Point mutations in a minibinder against a DUF3240 domain-containing protein

The target was a DUF3240 domain-containing protein from Chromatiales, and the sequence used may represent a single domain of it.

Target sequence: MTDVLLTLIARPDVEELVVDWLLGREELSGFTGEAAWGHSREHGRFNLVEQVTGRQRRAVFHLEIESDQAQSLIQAMRDELAGLGLRYWLVPVHDSGEIP

The site on the target combined helix and loop residues. Its hydrophobic side chains included V14, L17, W21, L81 and L84, accompanied by the small residues A82 and G83. Its charged residues included the basic R11, R25 and R45 and the acidic D13, E26, D79 and E80.

Starting binder sequence: SREKRIERLKRLVRYLAKIVADMARDRGQDDAADEIEAFAEAAVADADKADDFIDVLRQYYDDNEDDISEDERNLILALINLARLLKEAAEEN

The two are predicted to dock like this:
């Protein structure tokens, strides 16, 4: 039984939709969110500041999940969140826990 | 559960419909935006109306194809997909 870290990247305009979707998933114990920025050669939807700087704001979510649940969750995202420009990757978790 | 999935799909339809309608308003198409939101709410209330909502979205796409961005196009297609999923979920009895 192996845990993985799922990192999910979303555009700001769909950030709240992704939060709501994640909160509705009972198999998730929680997730960590952060605001980030990135650079891309693609000139997708940029606000005025992004057009000048080339920096795209992004919402980043980190979820630790069991490996056998990860593919089911990714498939649900492919089914329900297709076309929203989400990016993801999985990283094996060597060790995790809480320090009481 | 099926009920939780239906409620999730309804929230997604409402959320994405607002984004698409706001984009229509940004190009000065307030009547189209109002229509998109009205038909989204009708589809959420009664999944038998999902096909009418999809027709509204397709007409908006066709009328504006030369002016919309790739991002807007993809959001419209995602919203069409969500409307279909909602109808299918409601019909699984």
């Amino acid at each position: 039984m192996t845990d993985v870290l799922l990192t999910l990247i979303a555009r700001p305009d769909v950030e709240e939709l992704v939060v709501d979707w994640l909160l509705g998933r009972e198999e998730l114990s929680g997730f960590t969110g952060e605001a980030a920025w990135g650079h891309s050669r693609e000139h997708g939807r940029f606000n005025l500041v992004e057009q000048v700087t080339g920096r795209q704001r992004r919402a980043v979510f980190h979820l630790e999940i069991e490996s056998d649940q990860a593919q089911s969750l990714i498939q649900a995202m492919r089914d329900e969140l297709a076309g929203l420009g989400l990016r993801y990757w999985l990283v094996p978790v060597h060790d995790s826990g809480e320090i009481p | 559960s099926r009920e939780k999935r239906i409620e999730r799909l309804k929230r997604l339809v409402r959320y994405l419909a607002k984004i698409v309608a706001d984009m229509a308003r940004d190009r000065g198409q307030d009547d189209a935006a109002d229509e998109i939101e009205a038909f989204a709410e009708a589809a959420v209330a009664d999944a038998d109306k999902a096909d009418d909502f999809i027709d509204v979205l397709r007409q908006y796409y066709d009328d504006n194809e030369d002016d919309i961005s790739e991002d807007e196009r993809n959001l419209i297609l995602a919203l069409i997909n969500l409307a279909r999923l909602l109808k299918e979920a409601a019909e699984e009895n």

The 93-residue binder faced the target with helices 1 and 4. All complexes were computed models, so every outcome drawn from them was a prediction rather than a measurement. Each mutant was made from, and compared with, the best design so far, called the incumbent.

The first mutation, R5K, changed a helix 1 arginine that only grazed target E80. The mutant scored level with the starting design, which remained the incumbent. Lysine made the same marginal contact, suggesting that either positive side chain served about equally well.

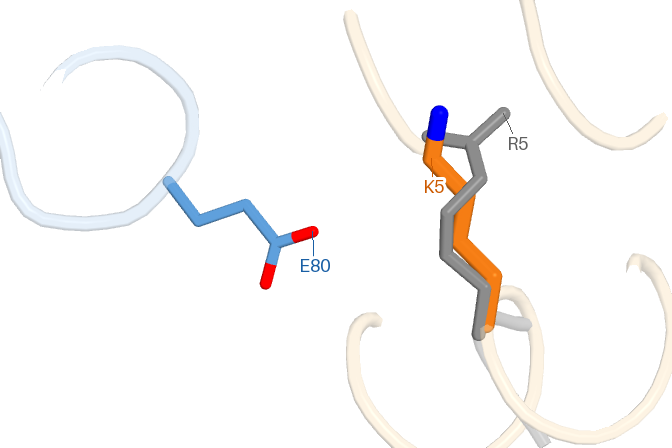
Binder R5K beside target E80, with the old side chain in gray, the new one in orange and the target residue in blue. In every panel, a dashed line is a polar contact in that particular model; some don't hold up in repeat predictions, and the text doesn't count them.

On helix 4, N74I replaced an asparagine in faint contact with target G83. The predicted loss was large, and the mutant could not be placed reliably on the target. A branched, nonpolar side chain may have fitted poorly against the exposed backbone of this glycine-containing loop.

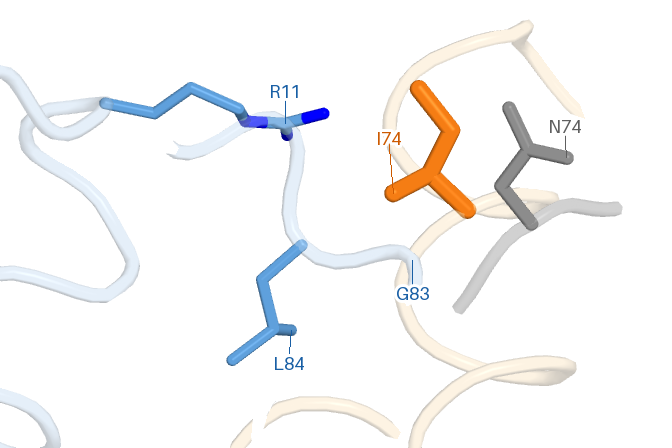
Binder N74I with target R11, G83 and L84.

L16E put a carboxylate where a helix 1 leucine had rested against target L84. This mutant scored far below the incumbent and gave no dependable binding geometry. The likely cost was that of stripping water from a charge to set it against a hydrophobic surface.

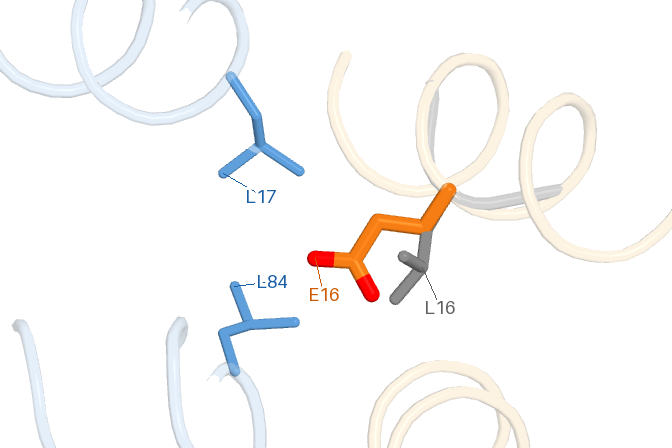
Binder L16E, laid onto the earlier design's pose, with target L17 and L84.

Binder A78, on helix 4, lightly brushed target A82 and L84, and A78W exchanged it for tryptophan. A large predicted loss followed, with no well-defined complex. The helix probably ran too close to the target loop to leave room for an indole ring.

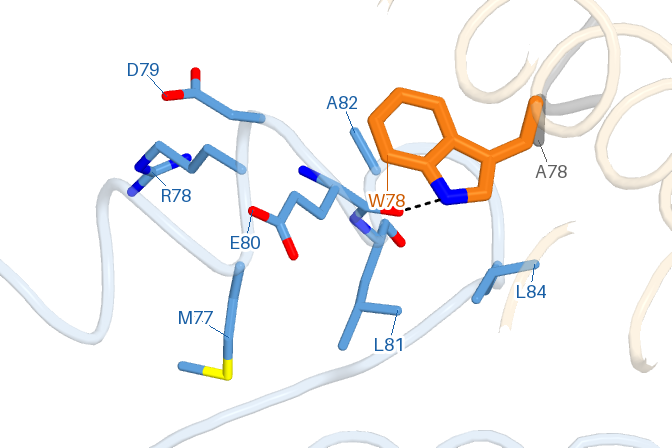
Binder A78W with target residues M77 through A82 and L84.

L82F substituted phenylalanine for the helix 4 leucine that lay against target E80. It scored far below the incumbent, and its position on the target was uncertain. Both side chains are hydrophobic, so the larger size and flat shape of the ring were the more plausible problem.

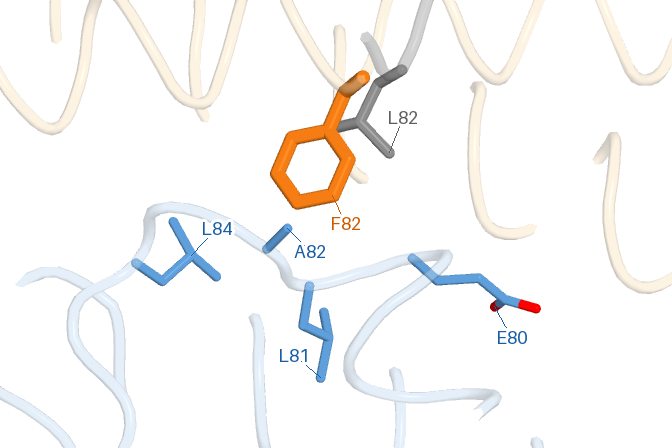
Binder L82F with target E80, L81, A82 and L84.

M23L altered a helix 1 methionine that had no persistent contact with the target. The prediction was essentially unchanged, and the mutation was not kept. Leucine also made no lasting contact. Elsewhere, binder D71 lost its packing and salt bridge with target R11, which suggested that this pairing was dispensable.

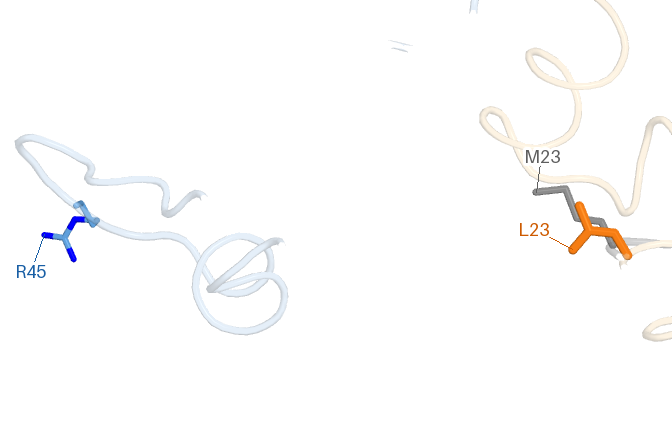
Binder M23L with target R45.

A78G removed the helix 4 methyl group that brushed target A82 and L84. The mutant scored above the starting design and became the incumbent. Glycine itself only skimmed target A82, but binder N74 now packed against target G83, and binder L75 against target L84, while binder K4 lost its packing with target E26. Glycine usually destabilizes a helix, yet here it may have let the neighboring residues settle closer to the loop. Such a tight space would also account for the tryptophan result.

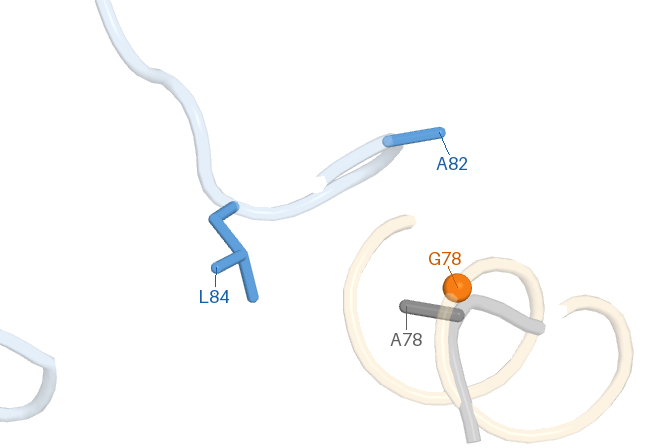
Binder A78G with target A82 and L84.

In the A78G background, K4R changed a helix 1 lysine that formed a salt bridge with target E26. The result was a predicted loss. Arginine formed the same salt bridge, so the contacts did not explain the difference.

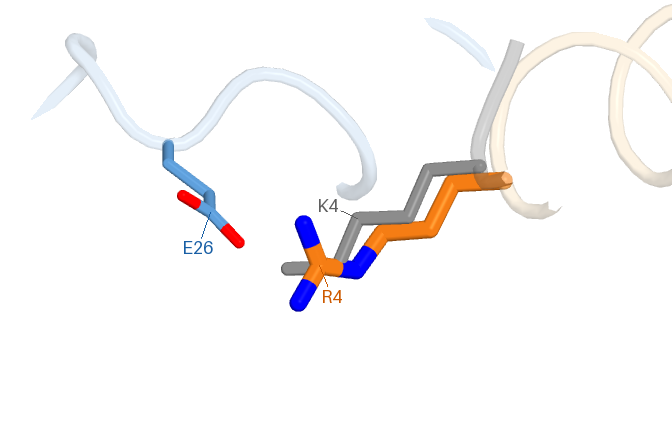
Binder K4R with target E26.

The binder's own R11, on helix 1, lay against target D20 and formed a salt bridge with it. Mutant R11V scored far below the incumbent and yielded no reliable arrangement of the two chains. Valine is short, uncharged and less favorable in a helix, and any of these properties could have contributed.

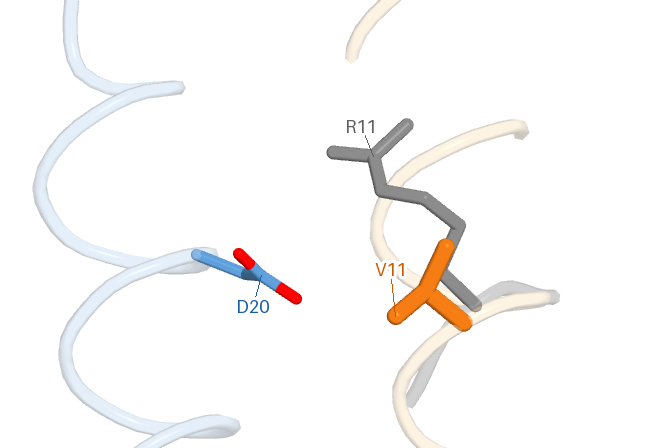
Binder R11V with target D20.

R8N replaced a helix 1 arginine that leaned on target W21 and paired with target E80, while sitting near the like charge of target R25. It brought a large predicted loss and left the binding mode unresolved. Asparagine presumably supplied neither the reach to cover the tryptophan nor the charge to pair with the glutamate, outweighing any relief from repulsion.

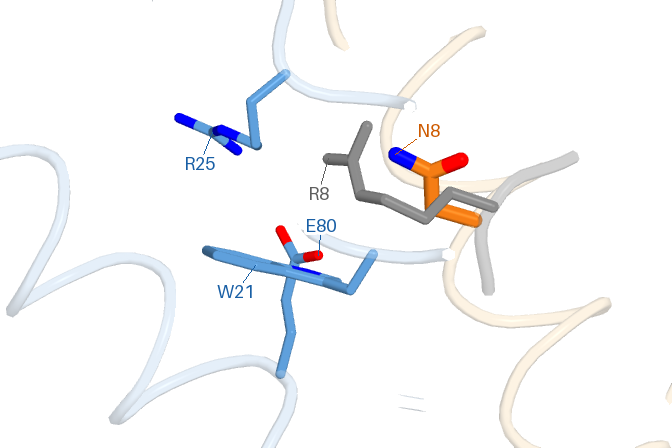
Binder R8N with target W21, R25 and E80.

L82N placed a small polar amide at the helix 4 position where leucine met target E80. The mutant scored below the incumbent, and no trustworthy placement emerged. Taken with L82F, this suggested a preference for a medium-sized aliphatic side chain, perhaps to lie along the methylene groups of the glutamate.

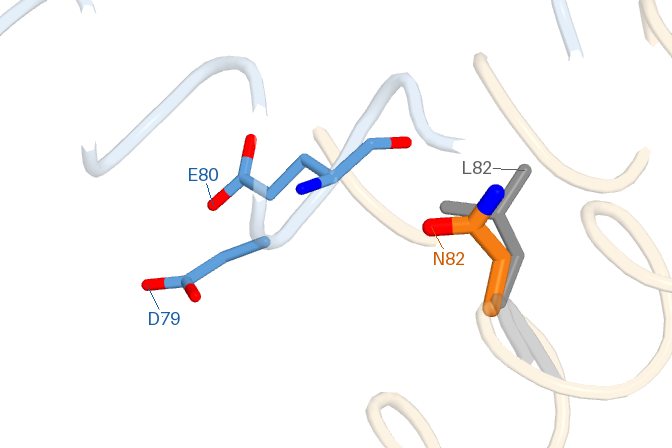
Binder L82N, laid onto the earlier design's pose, with target D79 and E80.

Y15T shortened a helix 1 residue whose tyrosine side chain contacted target L17 and D20 in the incumbent. This gave a predicted gain and was carried forward with A78G. Threonine kept the contact with target L17, and new packing appeared between binder K4 and target E26, binder R8 and target R25, and binder L16 and target L17. Removing the bulky ring may have allowed helix 1 to seat more closely. Binder R11 lost its salt bridge with target D20, hinting that the earlier R11V loss involved more than that bridge alone.

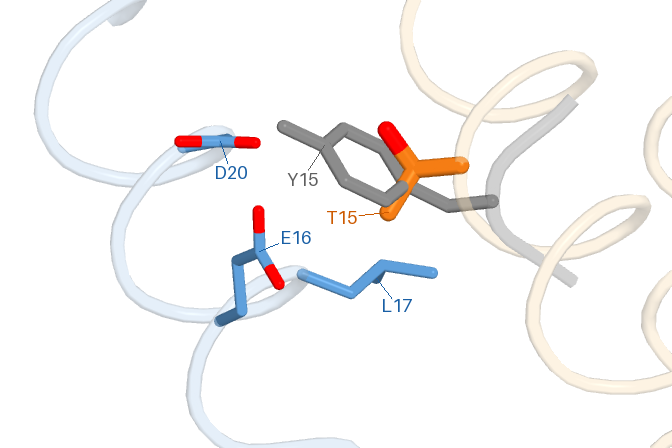
Binder Y15T with target E16, L17 and D20.

E70K reversed the charge of a helix 4 glutamate that lacked a stable target contact. The mutant scored below the incumbent. Lysine found no steady partner either, and the adjacent binder D71 lost its salt bridge with target R45. A positive charge probably made this acidic stretch of the binder less attractive to that arginine.

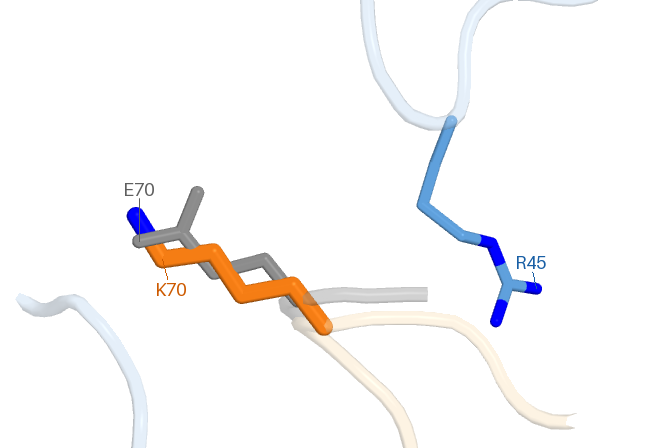
Binder E70K with target R45.

E72N changed another helix 4 glutamate without a stable target contact, this time to a shorter, neutral residue. It scored far above the incumbent and took its place. The asparagine formed a hydrogen bond with target R11, which also gained a backbone hydrogen bond from binder D71 and packing from binder L75. On helix 1, binder I19 came to rest against target V14. Packing was lost between binder K4 and target E26, binder R8 and target R25, and binder D71 and target R11. The shorter side chain may have put a hydrogen-bond acceptor at a suitable distance from target R11, helping to organize the contacts around it.

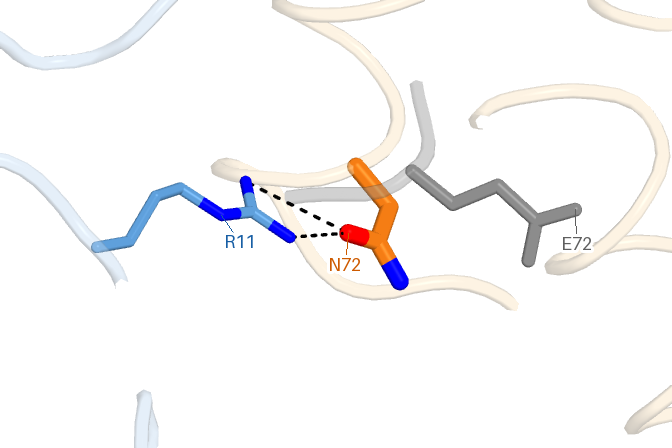
Binder E72N with target R11.

N72D converted that asparagine, hydrogen-bonded to target R11, into an acid of similar size. There was no clear predicted gain or loss, and asparagine was retained. Aspartate engaged the same arginine through a salt bridge. Since both short residues served comparably, side-chain length seemed to matter more than charge in their advantage over glutamate.

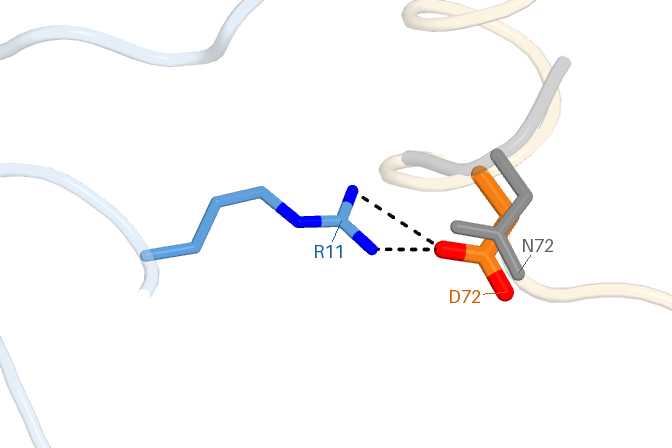
Binder N72D with target R11.

L75F enlarged a helix 4 leucine that sat against target R11 and L84. The mutant scored below the incumbent. Phenylalanine kept both contacts and also reached target D13 and V14, but binder D71 and N72 lost their hydrogen bonds to target R11, with D71 forming a salt bridge instead. The ring apparently disturbed a polar arrangement worth more than the added packing.

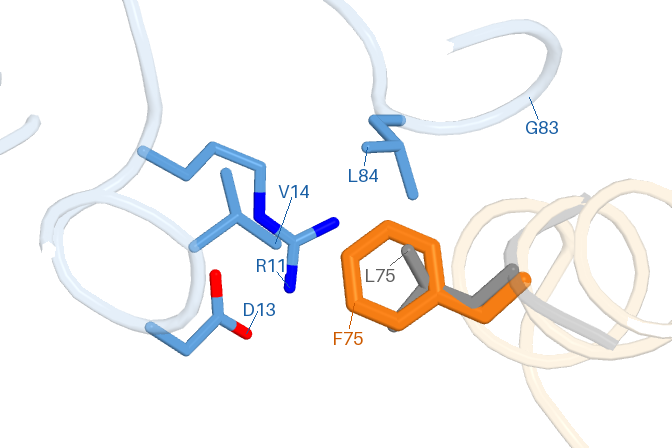
Binder L75F with target R11, D13, V14, G83 and L84.

The best design in the series carried Y15T, E72N and A78G. It scored far above the starting design, and its interface was predicted with confidence.

Final binder sequence: SREKRIERLKRLVRTLAKIVADMARDRGQDDAADEIEAFAEAAVADADKADDFIDVLRQYYDDNEDDISEDNRNLILGLINLARLLKEAAEEN

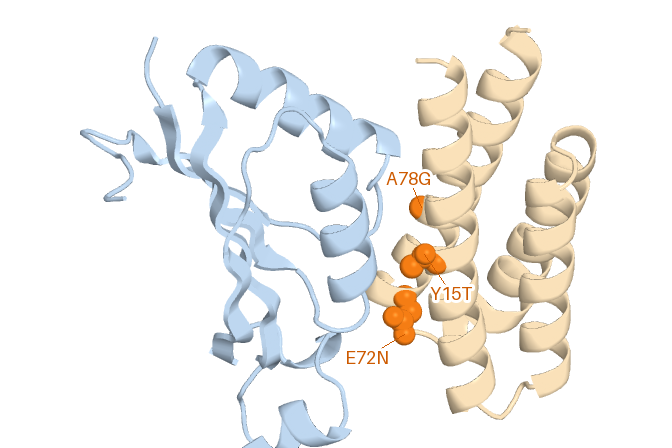
The final complex, with the target in pale blue, the binder in pale orange and the side chains that differ from the start as orange spheres.

Overall, the predictions favored a binder whose helix 1 covered the hydrophobic patch with modestly sized side chains: L12 on target L17 and W21, T15 and L16 on target L17, and I19 on target V14. They also favored a long basic residue at binder position 8 and lysine at position 4, opposite target E26. Target E80 was a focal point, forming salt bridges with binder R5 and R8 and packing against binder L9, L82 and L85, while binder N81 hydrogen-bonded to the backbone of target D79.

On helix 4, the favored pattern was acidic residues at 70 and 71 for target R45, asparagine or aspartate at 72 for target R11, and N74, L75 and G78 along the target loop from A82 to L84. The predictions disfavored aromatic bulk at binder positions 15, 75, 78 and 82, negative charge at 16, positive charge at 70, asparagine at 8 or 82, and the branched nonpolar replacements tried at 11 and 74.